# Shaping a minibinder against YceD

How does a small protein grip a surface where exposed backbone, oily side chains and charges lie side by side? That is the problem at this site on the large ribosomal RNA subunit accumulation protein YceD, from Alcaligenaceae. Strand edges offer hydrogen bonds only to a well-aligned partner, and covering a hydrophobic patch can deprive nearby charges of water.

The target sequence: MRKIDVYTFIAQQRPIAKPLIGEADISHFRRFCSDLPTQKLATESLDESLVRNQVYWQVEGEQLSTEVYPQGRYLLHFLIEAEPVVICQRCMKPFRFALTVEATVEVVPSEQQLEAVSESGEVVLDDYEKVVANPYLDILELVEDELILALPFMPSHESCAEGQALLDEYATPAEESPFAVLKNLKNS

The starting binder, 66 residues long: SYDDYTILMRMYFGDNRYMIGEDDDGDVYLFKIDENGNVLKSAKLDDDDNIKDTFKDDLDLIYFFA

This is the structural model for those sequences.
């Protein structure tokens, strides 16, 4: 069972945020990979593919407790990075698609609390996606859900002639990743 | 030594470092490691009572690979 007591986890975010950080080979996300090609490009060595197949994820907890929300709201903040091999819908060839996900979900104790209305009846200013936990939640399941949602339906790579200049200008270097420390540890 | 294991997942919580590894027999273990890579404690993931007892003082956040 890959579940955590999410309310205990969120309580541990005080006084200083204490994220749970993880990394795993992309093959562990079986639903995400089910419609993807083999996770190795022909141009990659085996060692290179293993490094590039790592999915990095971070989850932080936050409890919002204000006069507007006197019972408190429980949030999970996800940051996920991956480079899945997908099929380009322009040229039909496999390529590494850079995927960065930032997502926030609200944790509620029951399905009755999925409605976006405060206990005072005031309009809820932030309408987060909600998940039910009482108190256990599968964090890796949520990471996989966010990966599935973030993958474009019709991906195309920018190495085709018209897209290459734009991709080079906006490419995110690996050293700018918030996970750069973890990526460097793997190479040691 | 955890060098004899296939690493499935690494996790970090505060200063704590954890690893999930699979041995040649297909058994999966949770390891707690120090900053130098030494194994501090370990338990087989499918042994629920032993995993909870061994890691009770670390955190209630026990992950296992299915």
């Amino acid at each position: 069972m890959r579940k955590i007591d999410v309310y205990t986890f969120i309580a541990q975010q005080r006084p200083i945020a204490k994220p749970l950080i993880g990394e795993a080979d992309i093959s562990h996300f079986r639903r995400f990979c089910s419609d993807l090609p083999t996770q190795k490009l022909a141009t990659e060595s085996l060692d290179e593919s293993l490094v590039r197949n790592q999915v990095y994820w971070q989850v932080e907890g936050e409890q919002l407790s204000t006069e507007v929300y006197p019972q408190g709201r429980y949030l999970l903040h996800f940051l996920i990075e991956a480079e899945p091999v997908v099929i380009c819908q322009r040229c039909m060839k496999p390529f590494r698609f850079a995927l960065t996900v930032e997502a926030t979900v609200e944790v509620v104790p029951s399905e009755q609390q999925l409605e976006a209305v405060s206990e005072s009846g005031e309009v809820v200013l932030d309408d987060y996606e909600k998940v039910v936990a009482n108190p256990y939640l599968d964090i890796l399941e949520l990471v996989e859900d966010e990966l599935i949602l973030a993958l474009p339906f019709m991906p195309s790579h920018e190495s085709c002639a018209e897209g290459q200049a734009l991709l080079d200008e906006y490419a995110t270097p690996a050293e700018e990743s918030p996970f750069a420390v973890l990526k460097n540890l793997k190479n040691s | 030594s955890y060098d004899d294991y296939t690493i499935l997942m690494r996790m970090y919580f505060g200063d704590n470092r954890y690893m999930i590894g699979e041995d040649d027999d297909g058994d999966v273990y949770l390891f707690k490691i120090d900053e130098n890579g030494n194994v501090l404690k370990s338990a087989k993931l499918d042994d629920d009572d032993n995993i909870k007892d061994t890691f009770k003082d670390d955190l209630d956040l026990i992950y296992f690979f299915a």

None of these binders has been made or tested, so every structure and binding effect is a prediction. Each round mutates the best design so far, and its mutations are kept only if they improve on it.

## The binder's first and fifth strands

Round 1. What happens with Y12A in the binder's first strand, D60E in a loop and F65W in its fifth strand?

Result: Predicted affinity is about the same, so the starting design stays. Alanine gives up the tyrosine's packing against target I21 and L182 and its hydrogen bond to E23, but keeps the backbone bond to I21. The tryptophan rests against target R2, H28 and L140, binder R10 gains a salt bridge to target E23, and position 60 remains peripheral. Gains and losses may cancel.

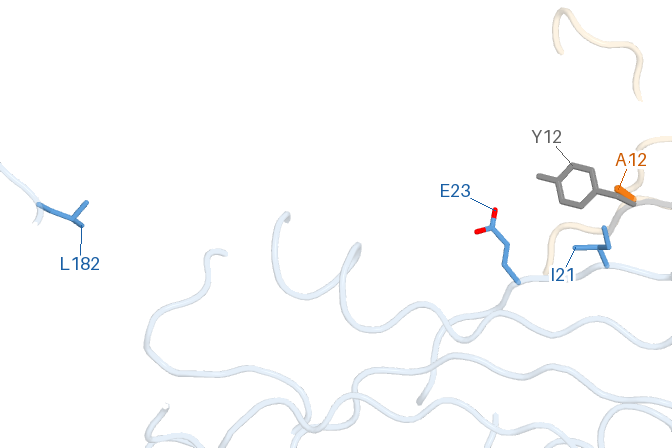
Y12A beside target I21, E23 and L182, with the old side chain gray, the new one orange and target residues blue. These views use one predicted model apiece and draw its polar contacts as dashes; a bond that most other predictions lack is treated as absent in the text.

Round 2. How does M9Y in the first strand fare with F64L and F65L in the fifth?

Result: By the model, this design is about as likely to bind, and it is not kept. Tyrosine preserves the methionine's contacts with target A24 and L140 and adds a hydrogen bond to R2. The leucines at 64 and 65 settle against target I4 and R2, respectively, whereas the phenylalanines only graze the surface. Added contacts do not guarantee a better prediction.

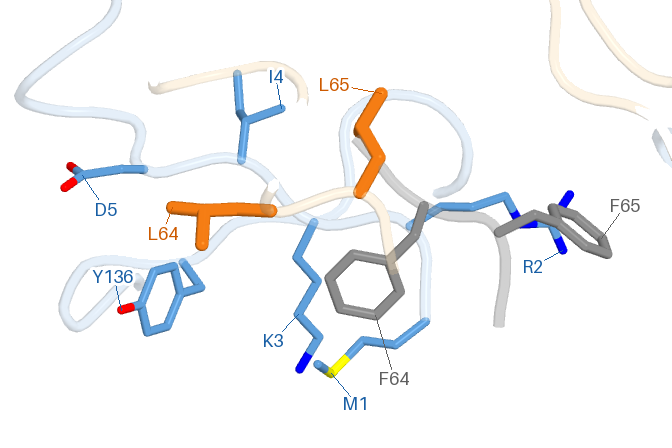
F64L and F65L near target M1 through D5 and Y136, with the old binder overlaid on the new pose.

Round 3. What about Y12L and F65M, which replace a ring on each strand?

Result: No real change in affinity is expected, and neither mutation carries forward. Leucine keeps the backbone bond to target I21 and lies against V181 and L182, though it cannot hydrogen-bond to E23. Methionine only brushes target M1 and R2, while binder R10 again gains a salt bridge to target E23. The tyrosine at 12 appears replaceable.

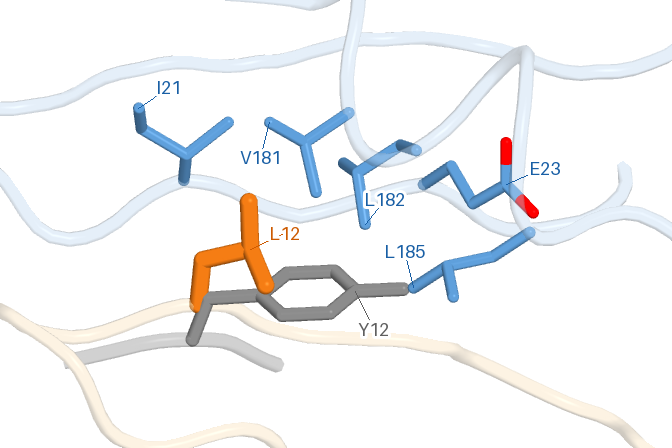
Y12L among target I21, E23, V181, L182 and L185.

Round 4. What follows from M9P and R10E, neighbors in the first strand?

Result: The pair is expected to hurt badly and is discarded. Originally, binder M9 contacts target A24 and L140, and binder R10 pairs its backbone with target E23. The mutant cannot be placed reliably, so only general chemistry offers an explanation. Proline tends to disrupt strands, and glutamate could repel target E23; either or both may matter.

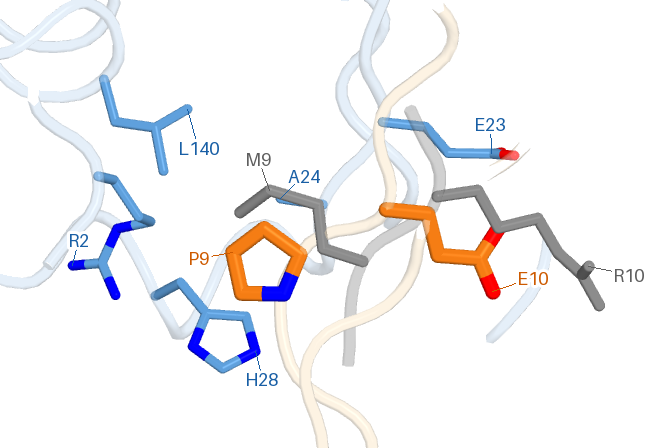
M9P and R10E with target R2, E23, A24, H28 and L140.

Round 5. How does the same strand respond to L8W, M11A and Y12H?

Result: The design is less likely to bind, by the model, and is set aside. Tryptophan turns a glancing contact into a backbone bond with target D25 and packing against H28. Histidine retains the contacts with target I21 but loses L182 and E23, and alanine no longer reaches target W57. Since position 12 tolerates other changes, the missing methionine is a plausible cause, although it is not tested alone.

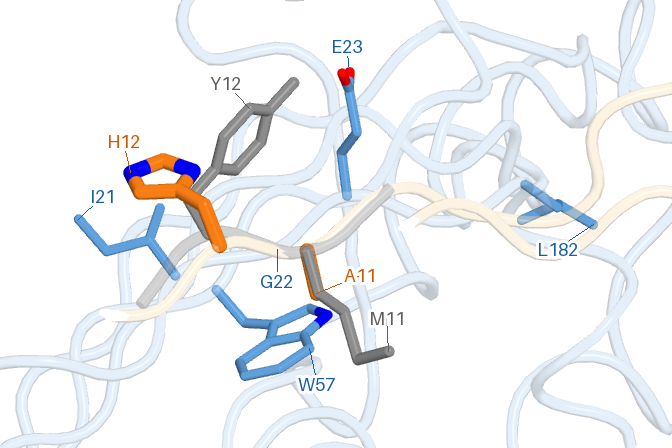
Y12H and M11A near target I21, G22, E23, W57 and L182.

Round 6. What do F13G, in the first strand, and F64M, in the fifth, do together?

Result: They are expected to reduce affinity sharply, and both are dropped. Binder F13 nestles among target F9, Q12, K18, P19 and L20, whereas glycine merely skims P19. Position 64 shifts its faint contacts from target M1 and R2 to D5 and Y136. Emptying the pocket around the ring probably costs something, but the methionine may contribute too.

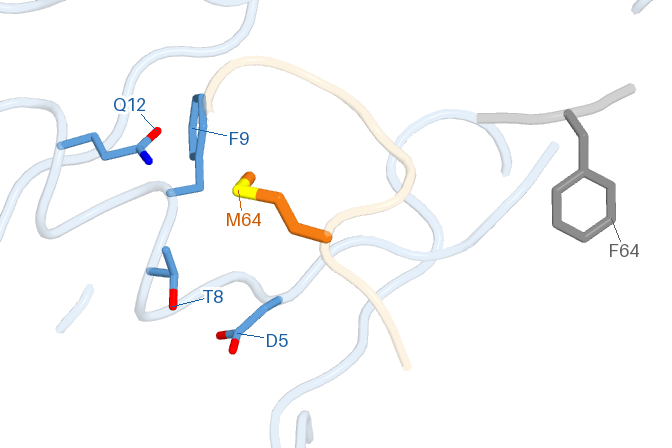
F64M near target D5, T8, F9 and Q12, with the old binder superimposed on the new pose.

Round 7. What is the effect of I33V in the third strand with A66P at the binder's tip?

Result: Modelled binding is essentially unchanged, so the starting design remains. Neither residue at 33 has a lasting contact with the target. Proline comes just within reach of target R2 and K3, where alanine has no steady partner, and binder F13 loses its contact with target Q12.

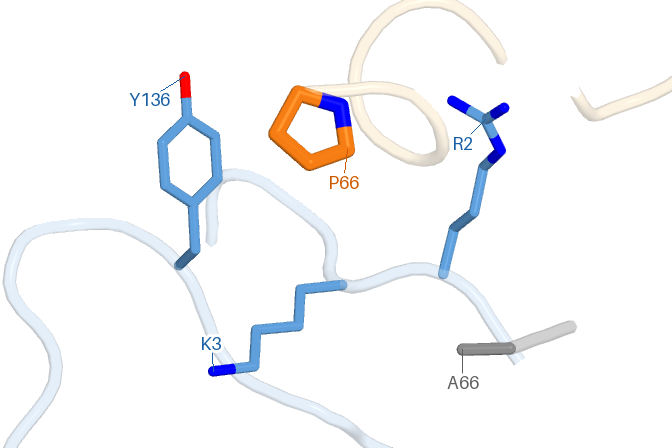
A66P near target R2, K3 and Y136, with the old binder overlaid on the new pose.

Round 8. What if L8R and F64Q put a polar side chain on each of the two strands?

Result: Binding becomes far less likely, by the model, and the pair is left behind. Arginine, like leucine, only grazes target E23, A24 and D25. Glutamine presses against target I4 and L20, and binder Y12 loses its hydrogen bond to target E23. Placing an amide against oily residues may be costly, which would fit the tolerance of leucine at 64, but the two mutations cannot be separated.

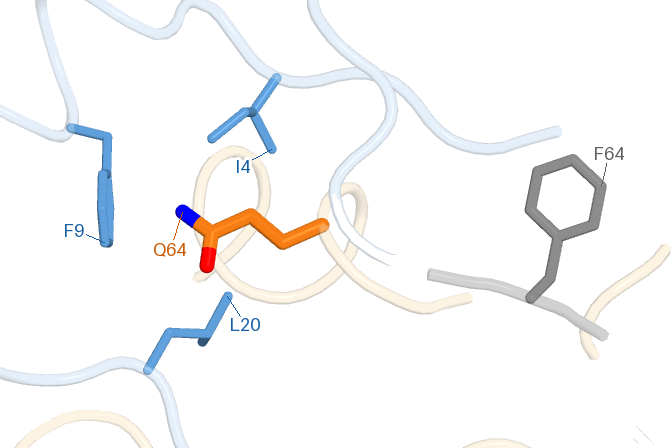
F64Q beside target I4, F9 and L20, with the old binder laid over the new pose.

## The loop before the fifth strand and the surface around target F9

Round 9. What happens when the loop mutation L61V accompanies A66P?

Result: The pair is expected to enhance affinity, and this becomes the best design so far. Leucine leans on target I4, while valine contacts F9 and forms a backbone hydrogen bond with D5. Binder Y63 gains a backbone bond to target K3, binder D60 a hydrogen bond to target Q12, and binder M11 a contact with target R2.

The proline has no steady contact and brings no gain alongside I33V, which points toward the valine without proving it. Valine's branched side chain favors an extended backbone and may help this segment line up with the target's strand.

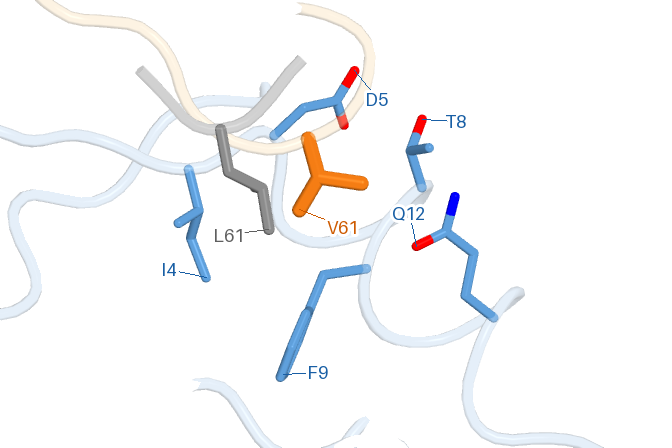
L61V with target I4, D5, T8, F9 and Q12.

Round 10. With V61 and P66 in place, how do M9E, Y12R and F13Y in the first strand fare?

Result: Together they are expected to help, and all three carry forward. Glutamate trades the methionine's packing against target R2, A24, W57 and L140 for a salt bridge with R2. Arginine keeps only the backbone bond to target I21. Tyrosine fills the same pocket as phenylalanine and adds a hydrogen bond to target Q12.

Elsewhere, binder V61 reaches target T8, and binder F65 and P66 gain backbone hydrogen bonds to target R2 and M1, respectively. Better polar pairing plausibly outweighs the lost packing, though no single mutation can take the credit.

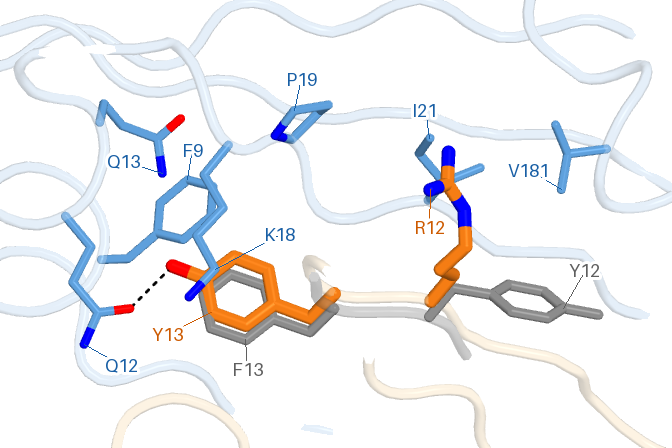
F13Y and Y12R among target F9, Q12, Q13, K18, P19, I21 and V181.

## The binder's helix and the rim of the interface

Round 11. What do D49G and N50F do in the binder's helix?

Result: They are expected to reduce affinity and are not kept. Neither position holds a steady target contact before or after, so contacts do not explain the outcome. Glycine may weaken the helix, or phenylalanine may suit its surroundings poorly.

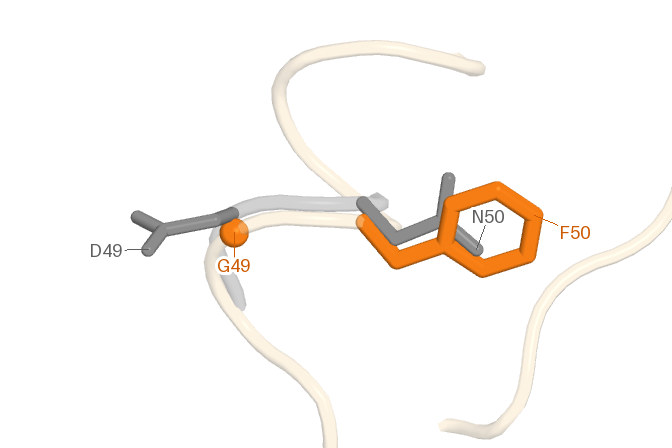
D49G and N50F, with no target residue near enough to draw.

Round 12. What if N50F is paired with I20V, in the second strand?

Result: By the model, this version is less likely to bind, so it is dropped. Valine still meets target R2, as isoleucine does, but binder V61 loses target T8 and binder F65 loses its backbone hydrogen bond to target R2. Phenylalanine again has no steady target partner. Either mutation might subtly shift the fifth strand.

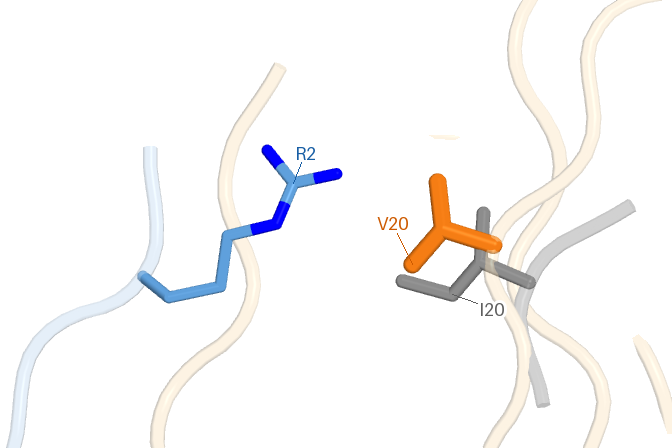
I20V next to target R2.

Round 13. How does G14D, in the loop after the first strand, combine with D49G and N50F?

Result: A large loss of affinity is expected, and the best design so far stands. Aspartate forms a salt bridge with target K18, which glycine hardly reaches. In the helix, G49 now skims target M1 through K3, and F50 meets target Y136. However, binder Y13 loses its packing against target Q12, and binder F65 and P66 lose their bonds to target R2 and M1.

Only G14D distinguishes this design from round 11, so it appears to add harm despite the salt bridge. The loop may need a backbone shape that glycine adopts more easily.

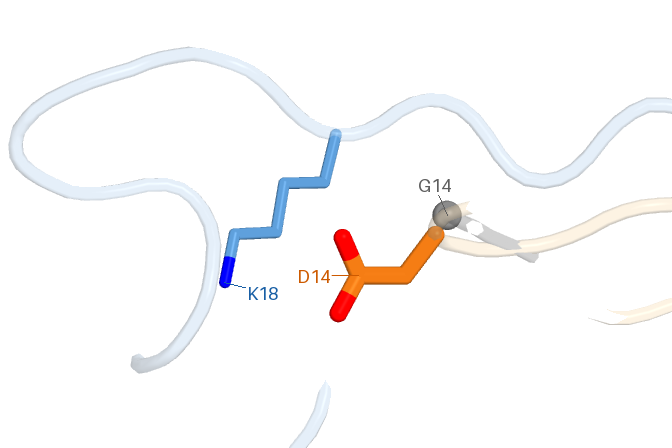
G14D beside target K18.

Round 14. What about G14D and D49G with Y63A in the fifth strand?

Result: This combination is expected to hurt greatly and is discarded. Aspartate again pairs with target K18, and position 49 has no steady contact. Alanine keeps the backbone bond to target K3 but gives up the ring's contact with Y136. Binder F65 and P66 lose the same bonds as in round 13, suggesting a shared cause, to which the missing ring may add.

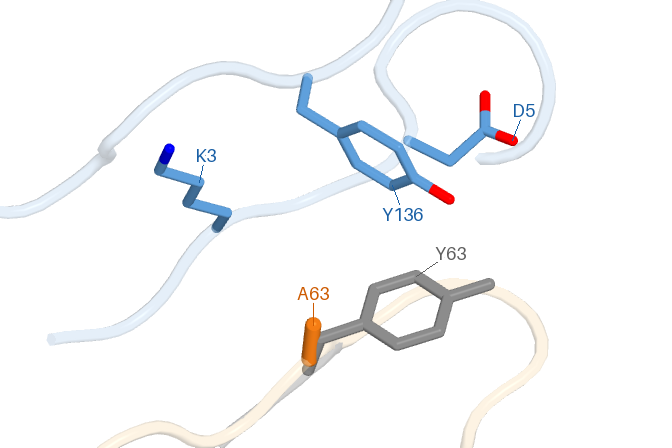
Y63A with target K3, D5 and Y136.

Round 15. What comes of E9Q, I20L and the loop mutation L45F, all near target R2?

Result: The design is much less likely to bind, by the model, and is not adopted. Glutamine rests against target A24 and gives up the salt bridge to R2. Leucine loses the isoleucine's contact with R2, and position 45 moves its light touch from R2 to target M1. Binder V61, F65 and P66 also lose contacts. Dismantling the arrangement around the target's arginine is a likely reason, though each mutation's share is unknown.

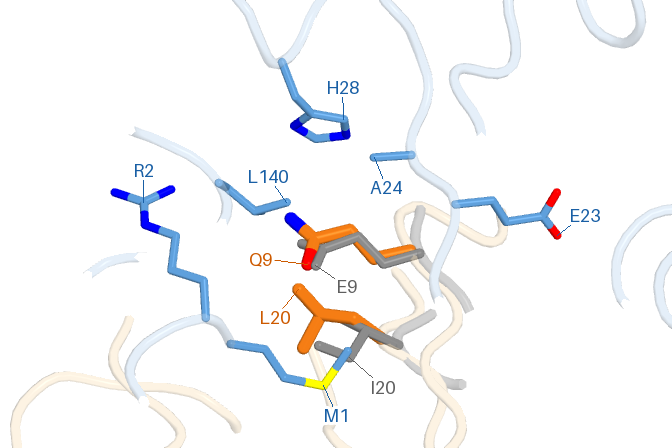
E9Q and I20L near target M1, R2, E23, A24, H28 and L140.

## The whole interface

The best design overall comes from round 10 and carries M9E, Y12R, F13Y, L61V and A66P. By the model, it is far more likely to bind than the starting design, and its interface is predicted with confidence.

Its sequence: SYDDYTILERMRYGDNRYMIGEDDDGDVYLFKIDENGNVLKSAKLDDDDNIKDTFKDDLDVIYFFP

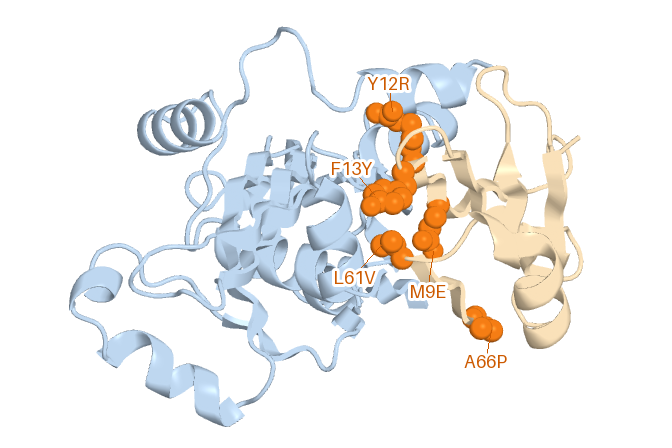
The final complex, with the target pale blue, the binder pale orange and side chains that differ from the start as orange spheres.

What does YceD want from a binder? The predictions favor backbone pairing along two edges: binder positions 10 and 12 with target E23 and I21, and binder positions 61, 63, 65 and 66 with target D5, K3 and M1. Valine is favored at 61, in the company of P66, while the side chains at 12 and 65 appear to have room to vary.

They also favor an aromatic ring at binder position 13, where tyrosine can hydrogen-bond to target Q12, and a long hydrophobic side chain at 11 against target W57. Around target R2, the preferred arrangement is glutamate at binder position 9, isoleucine at 20 and a hydrophobic residue at 64. A ring at 63 covers target Y136.

The predictions argue for keeping glycine at binder position 14. On the evidence of combined mutations, they also discourage proline at 9 with glutamate at 10, stripping the side chains at 11, 13 or 63, arginine at 8 with glutamine at 64, and D49G or N50F in the helix.